Interviewer: What is the target?

Designer: A DUF4283 domain-containing protein from Planctomycetia, possibly just one domain of it.

Interviewer: The binder is a 93-residue minibinder, and these are the sequences.

Target: MVAMNTGEVSCDPAAVPRMTATAPANVPKQSIHDHCRGEEAKFKWIESEKVGYDLGETAIQNWVRVHWTGYLRAKWLEHLQGKCFWIELDRGDFGLLEQQFQDQQDLIGPILDRLKCGQENLNIICWAKANSIPLEPVIGILEALDINSRRLVHRFDRL

Starting binder: SPPRFSQSNLKFVVEALYNHIERSKNFKNQDVKKEALEIIEEMLKVVRKPDFDEDSRKELKKLLEKLLKLVEKNPSEFEPDVKEGIKILIERV

Predicted complex (target, then binder):
Amino acid sequence: MVAMNTGEVSCDPAAVPRMTATAPANVPKQSIHDHCRGEEAKFKWIESEKVGYDLGETAIQNWVRVHWTGYLRAKWLEHLQGKCFWIELDRGDFGLLEQQFQDQQDLIGPILDRLKCGQENLNIICWAKANSIPLEPVIGILEALDINSRRLVHRFDRL
Amino acid sequence: SPPRFSQSNLKFVVEALYNHIERSKNFKNQDVKKEALEIIEEMLKVVRKPDFDEDSRKELKKLLEKLLKLVEKNPSEFEPDVKEGIKILIERV
Repeated sequence: MVAMNTGEVSCDPAAVPRMTATAPANVPKQSIHDHCRGEEAKFKWIESEKVGYDLGETAIQNWVRVHWTGYLRAKWLEHLQGKCFWIELDRGDFGLLEQQFQDQQDLIGPILDRLKCGQENLNIICWAKANSIPLEPVIGILEALDINSRRLVHRFDRL
Repeated sequence: SPPRFSQSNLKFVVEALYNHIERSKNFKNQDVKKEALEIIEEMLKVVRKPDFDEDSRKELKKLLEKLLKLVEKNPSEFEPDVKEGIKILIERV
């Protein structure tokens, strides 16, 4: 059997009931470096169609300026949800949201939706307060997410 | 009702307030300004000197002092009670 996207030598086909929380064999494993090139190329193609000629590197630079930070956040959240193993984003935290917060899944969804829309920790604290949601579990989730970590940006020499 | 904050949660909330204010070039979001006052008022309900170990107390106090300076640099953006509430928190910590 061919090795999985986890990048390790394991040959086990994942029997999914509950083998491990870190990397079941059927979880996609992808590289930010490779995947973002596809996204840049799609953006360049779409923008070039609008003007009728190839925008070249200008379109790539514009994609980076406009979309890079949101792209990284979305992929990092996928990694923490256990939906896709993003190689360059891993800090031993793949599937963390399933592993640490099993009894708080009703809070995870709404918090992630707000983060994907560009909200920050204060916005989510204010939302929880306005809806009479206990702050302790919300803050615990936000601390584990650590969205303000600058380490994500420095892992990629892109700006 | 029971307190909603712990010592570590207060530190996180103060950092969240500080980061939001520092990163904002424009304080047009009135919802956040009103919630800052309410968050300060909630902290005033739970902050008591005996609840802090010495290292946590010093850390939180430093953060509150940074927040106070930042609010004082933007006096037209915040209700006066925000500044006074922060000063009281610093005294209680």

Where is the site?

Designer: On a mostly helical stretch of the target, from Glu120 to Asn148. The binder faces it with its first and third helices and nearby loops. Every structure and binding effect here is a computational prediction, and none is measured.

Interviewer: Take F12T. Phe12, in the binder's first helix, rests against the target's Asn121, Ile125, Ile139, Leu142 and Glu143. Is this mutant predicted to strengthen or weaken binding?

Designer: Predicted to weaken it greatly. The binder has no reliable placement on the target. Threonine is probably too small and polar to fill that largely hydrophobic pocket, so Phe12 stays.

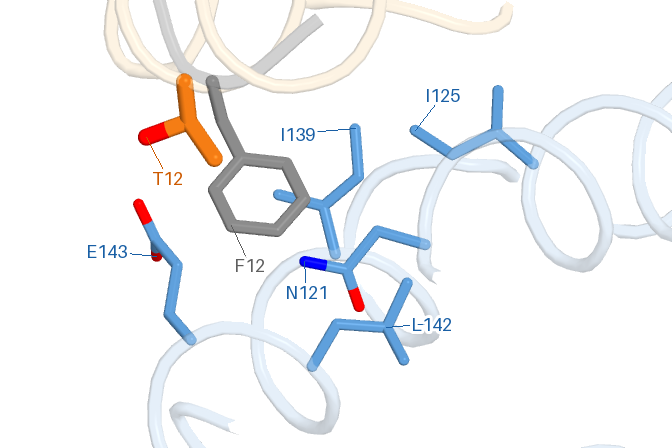
F12T overlaid on the parent pose near the target's Asn121, Ile125, Ile139, Leu142 and Glu143, with the old side chain gray, the new one orange and target residues blue. Each close-up shows one of several predicted models, with close polar atoms joined by dashes; the text goes by what most predictions agree on, which may be fewer bonds.

Interviewer: His20, further along that helix, touches the target's Leu122. Give me a call on H20F: keep, cut, or indifferent?

Designer: Keep; predicted binding improves. Phe20 contacts Asn123 as well as Leu122, and its larger, nonpolar ring likely covers the leucine better. This mutant becomes the parent sequence.

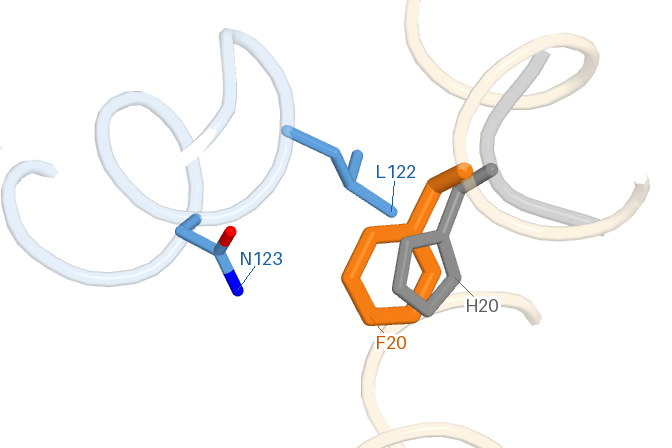
H20F beside the target's Leu122 and Asn123.

Interviewer: Gly85, in the binder's fifth helix, has no steady contact with the target. How do you rate G85A?

Designer: Neutral for binding, most likely. Alanine generally suits a helix better than glycine, but it makes no lasting contact either. Gly85 stays.

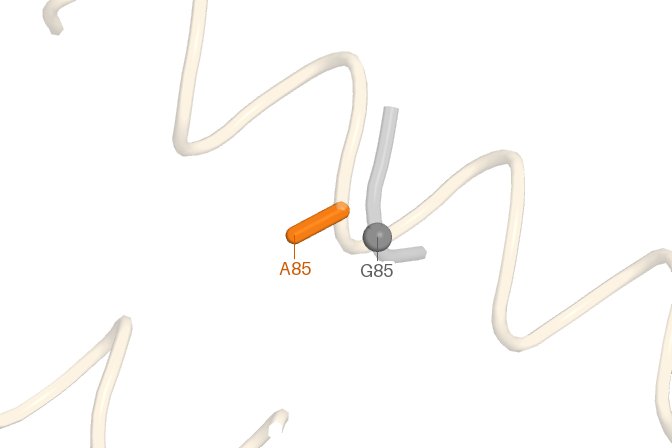
G85A, with the old binder overlaid on the new pose and no target residue close enough to draw.

Interviewer: Back to binder Phe12, in its pocket around the target's Ile139 and Leu142. What does F12Y do to affinity?

Designer: Reduces it sharply, by prediction, leaving no trustworthy pose. Tyrosine adds only a hydroxyl, so I infer that the pocket lacks either room or a hydrogen-bond partner for it. The parent sequence stands.

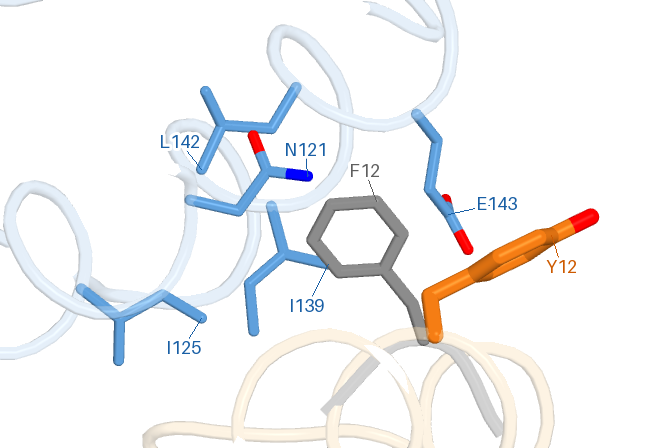
F12Y overlaid on the parent pose near the target's Asn121, Ile125, Ile139, Leu142 and Glu143.

Interviewer: Ala16, in the binder's first helix, sits against the target's Asn121 and Leu122. Does A16T strengthen or weaken binding?

Designer: It's predicted to weaken it. Thr16 touches the same residues, but binder Phe12 loses the target's Ile125. The branched side chain may crowd a tight spot and disturb the neighbouring ring, so alanine stays.

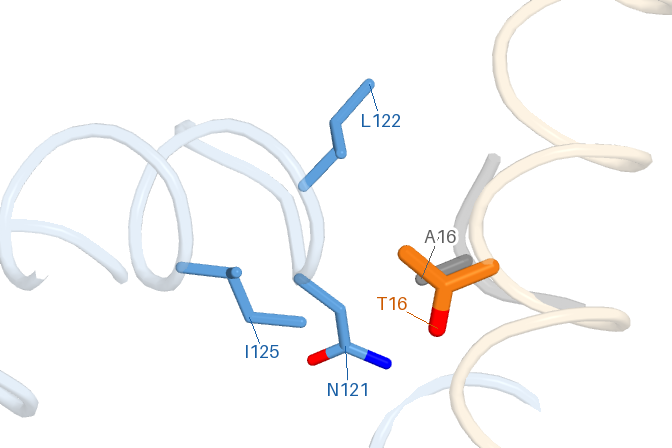
A16T with the target's Asn121, Leu122 and Ile125.

Interviewer: Binder Phe20 lies on the target's Leu122 and Asn123. Keep, cut, or indifferent on F20Y?

Designer: Indifferent; computed binding is flat. Tyr20 holds those contacts and also reaches the target's Glu120. This position seems to have room for a hydroxyl without profiting from it. Phe20 stays.

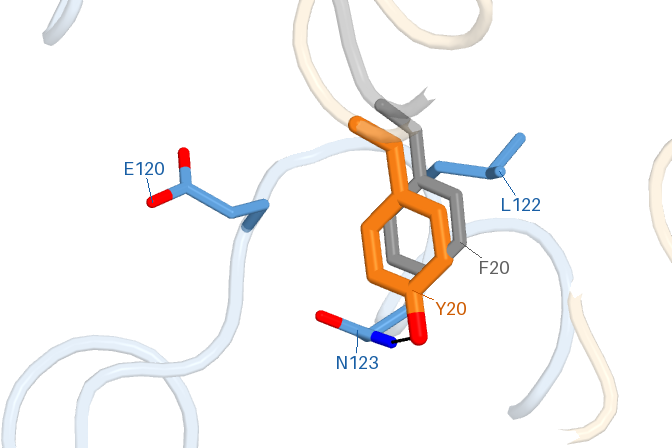
F20Y with the target's Glu120, Leu122 and Asn123.

Interviewer: Rate F20M, which replaces that same ring over Leu122 and Asn123.

Designer: Harmful to binding, most likely, so it's dropped. Met20 touches Leu122 alone, as histidine does. Both better performers, phenylalanine and tyrosine, reach Asn123, which suggests that a broad ring matters beyond simple hydrophobicity.

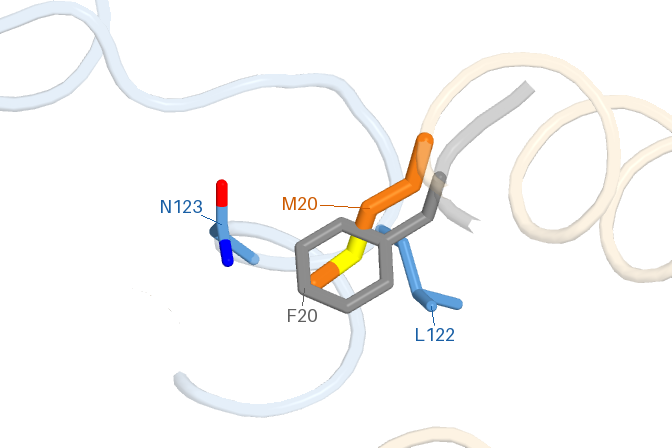
F20M beside the target's Leu122 and Asn123.

Interviewer: Glu38, in the binder's third helix, only grazes the target's Lys129. What does E38I do to affinity?

Designer: Reduces it, in the prediction. The binder adopts a different pose, with Ile38 just brushing the target's Asn148. Losing a negative charge near the lysine may contribute, though so faint a contact explains little. Glu38 stays.

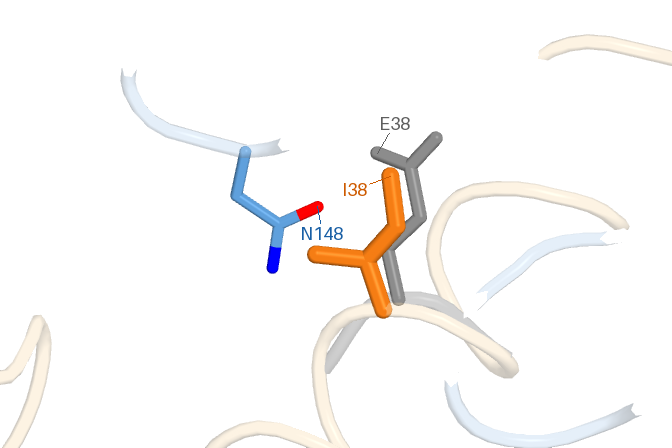
E38I near the target's Asn148, with the old binder overlaid on the new pose.

Interviewer: Arg23, in a binder loop, forms a salt bridge with the target's Glu120 and a hydrogen bond with Asn148, and lies near Arg151. Stronger or weaker binding with R23N?

Designer: Stronger, as modelled. Asn23 makes only glancing contact with Glu120, and binder Leu17 loses its packing on the target's Leu122. Relief of the repulsion with Arg151 may outweigh those losses. R23N joins H20F in the parent sequence.

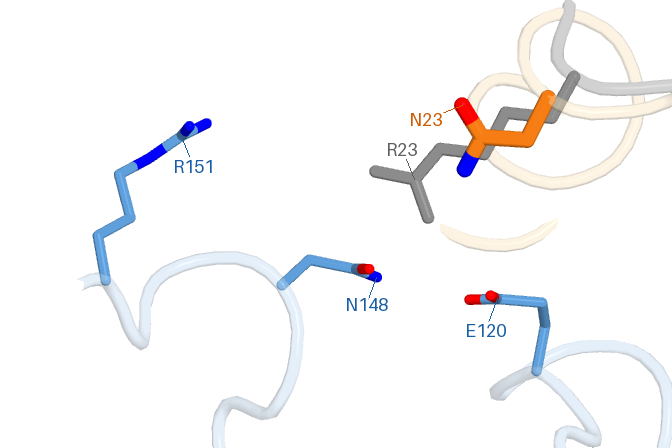
R23N with the target's Glu120, Asn148 and Arg151.

Interviewer: Asp31, in the binder's third helix, makes no consistent target contact. Your call on D31G?

Designer: Indifferent; predicted binding holds level. Gly31 doesn't engage the target either, so the interface probably has little to gain or lose here. Asp31 stays.

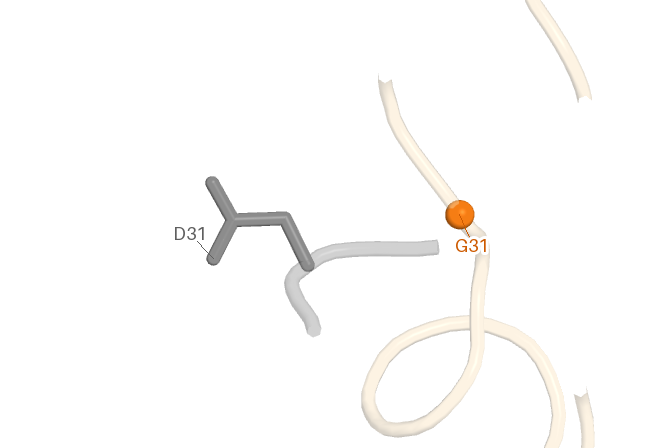
D31G, with the old binder overlaid on the new pose and no target residue near enough to show.

Interviewer: Asn9, in the binder's first helix, leans on the target's Ile139. Rate N9Q.

Designer: Beneficial to binding, most likely. Gln9 retains Ile139, packs against the target's Glu136 and hydrogen-bonds to its backbone, presumably thanks to the extra methylene. Elsewhere, binder Arg4 gains packing on Leu135, Phe5 meets Ile139, and Asn23 hydrogen-bonds to Glu120. Binder Pro3 loses Ser132, while Phe5 and Phe12 lose Ile125. N9Q enters the parent sequence.

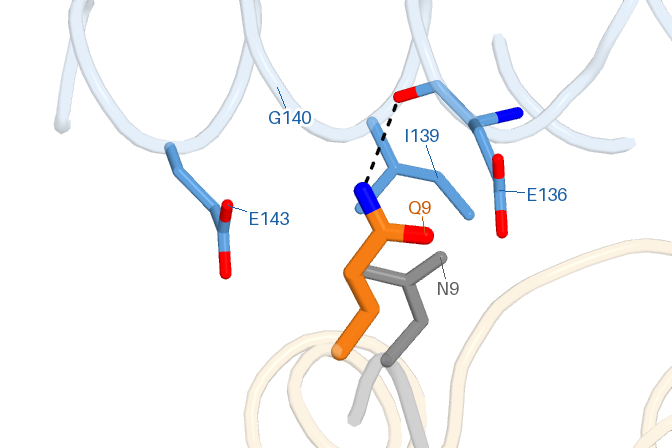
N9Q with the target's Glu136, Ile139, Gly140 and Glu143.

Interviewer: Arg4, in the binder's opening loop, rests on the target's Leu135. What does R4M do to affinity?

Designer: Leaves predicted affinity about where it is. Met4 touches Leu135 and Lys129, and binder Glu38 gains a salt bridge to that lysine, but Asn23 loses its bond to Glu120. A long side chain seems to serve here, charged or not. Arg4 stays.

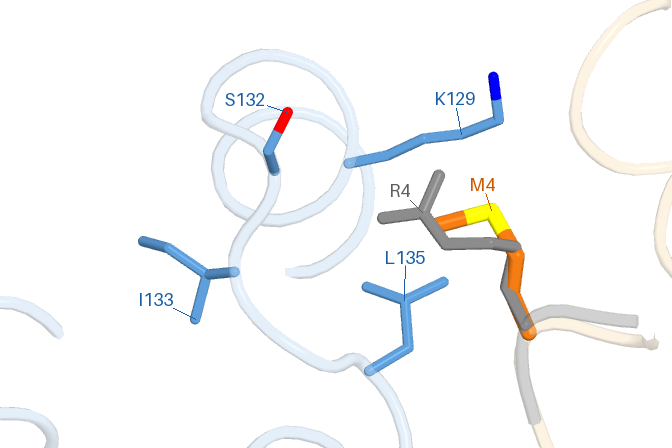
R4M with the target's Lys129, Ser132, Ile133 and Leu135.

Interviewer: Leu17, in the binder's first helix, now just skims the target's Leu122. Does L17E strengthen or weaken binding?

Designer: Neither; predicted binding stays about the same. Glu17 packs against Leu122 and the pose shifts. Binder Ser8 gains a hydrogen bond to Glu143, Phe12 regains Ile125, and Val13 meets Ile139, while Arg4 loses Leu135 and Gln9 loses Glu136. The exchanges appear to cancel, and Leu17 stays.

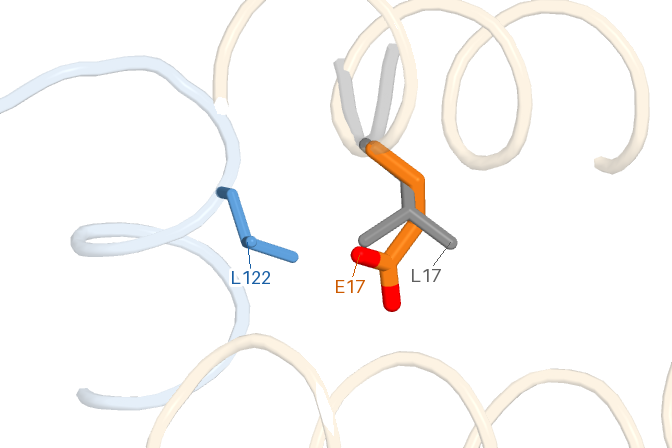
L17E beside the target's Leu122.

Interviewer: Glu35, in the binder's third helix, lies against the target's Cys126. Keep, cut, or indifferent on E35N?

Designer: Indifferent; modelled binding is flat. Asn35 still touches Cys126, though the bond from binder Asn23 to Glu120 disappears. The cysteine contact apparently needs no charge. The parent sequence is unchanged.

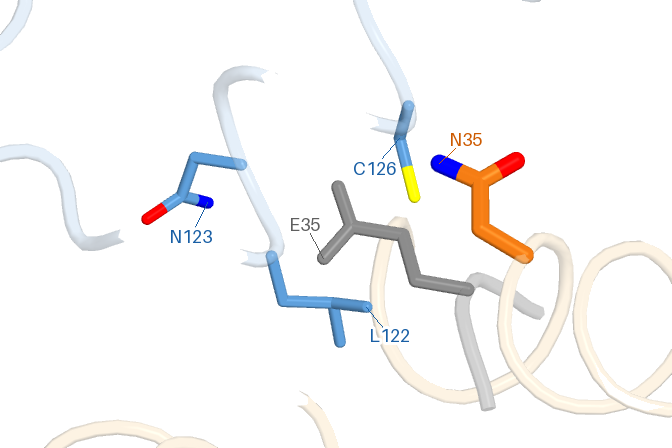
E35N with the target's Leu122, Asn123 and Cys126.

Interviewer: Glu42, further along the same helix, contacts the target's Lys129. How does E42N rate?

Designer: Harmful to binding, most likely. Asn42 has no steady contact, and the pose shifts. Binder Val13 gains Ile139, but Arg4 loses Leu135 and Gln9 loses its hold on Glu136. Glutamate's reach and charge probably help position the binder against the lysine, so it stays.

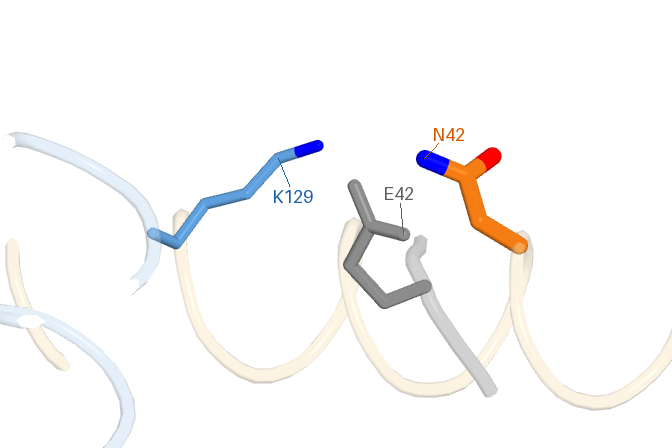
E42N near the target's Lys129.

Interviewer: In the current parent sequence, Phe12 touches the target's Asn121, Ile139, Leu142 and Glu143. What does F12Y do to affinity in this background?

Designer: Reduces predicted affinity drastically, again with no dependable pose. The improvements elsewhere don't appear to make the pocket more tolerant of a hydroxyl. Phe12 stays.

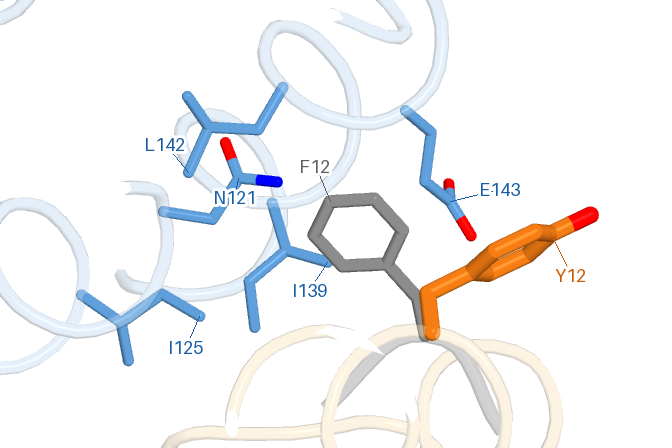
F12Y overlaid on the current parent pose near the target's Asn121, Ile125, Ile139, Leu142 and Glu143.

Interviewer: Binder Glu38 still only brushes the target's Lys129. Stronger or weaker binding with E38D?

Designer: Predicted to be weaker, so it's dropped. Asp38 brushes Lys129 too, so the contacts don't explain the decline, and charge alone isn't enough. Both aspartate and isoleucine suit helices less well than glutamate, which could be a shared cause.

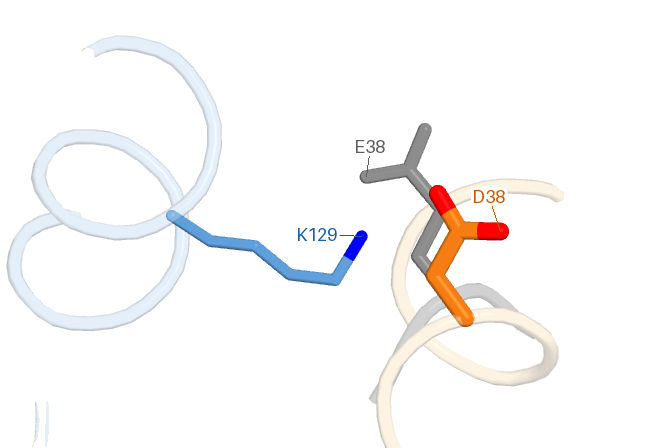
E38D near the target's Lys129.

Interviewer: Back to binder Glu35, against the target's Cys126. Your call on E35M?

Designer: Indifferent; expected binding hardly moves. Met35 touches Leu122 as well as Cys126, while binder Asn23 loses its bond to Glu120. With acidic, polar and hydrophobic side chains all faring alike, this position looks permissive. Glu35 stays.

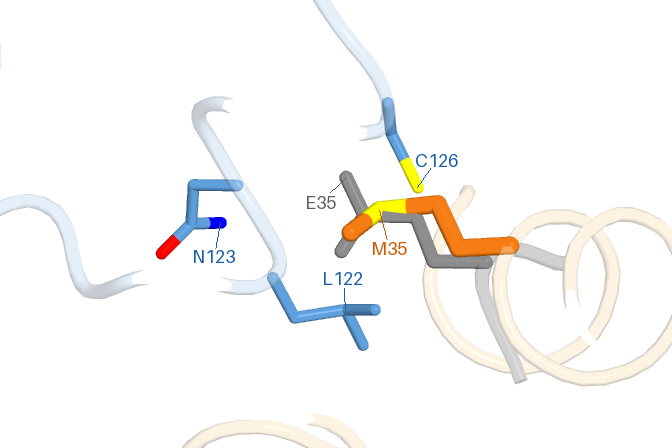
E35M with the target's Leu122, Asn123 and Cys126.

Interviewer: Which design comes out best overall?

Designer: N9Q/H20F/R23N. It has a confidently modelled interface and is predicted to bind far better than the starting design.

Final binder: SPPRFSQSQLKFVVEALYNFIENSKNFKNQDVKKEALEIIEEMLKVVRKPDFDEDSRKELKKLLEKLLKLVEKNPSEFEPDVKEGIKILIERV

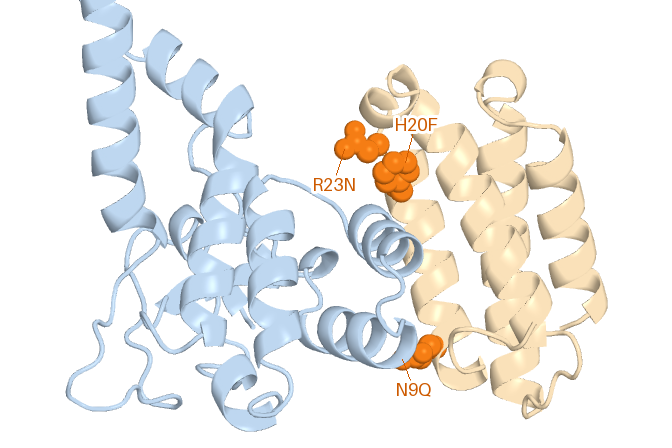
The final complex, with the target pale blue, the binder pale orange and the side chains that differ from the start shown as orange spheres.

Interviewer: So what does this target want from a binder?

Designer: The predictions favor an interface built along the binder's first helix. Phe12 is the most sensitive position tested, filling the pocket formed by the target's Asn121, Ile139, Leu142 and Glu143. Beside it, they favor a small Ala16 against Asn121 and Leu122, then phenylalanine or tyrosine at position 20 across Leu122 and Asn123. Glutamine at position 9 reaches the backbone of the target's Glu136.

Around that core, they favor a neutral Asn23 near the target's Glu120 and Arg151, and glutamates at binder positions 38 and 42, near Lys129. Binder Phe5 and Ile39 add packing, and Ser6 and Asn26 add hydrogen bonds, though none of these is tested by mutation. Binder positions 4, 17, 31, 35 and 85 tolerate the substitutions tried without a clear gain.

Interviewer: And what should a binder avoid?

Designer: Above all, the predictions disfavor threonine or tyrosine in place of Phe12. They also go against threonine at 16, histidine or methionine at 20, arginine at 23 near the target's Arg151, and the shorter replacements tried for Glu38 and Glu42.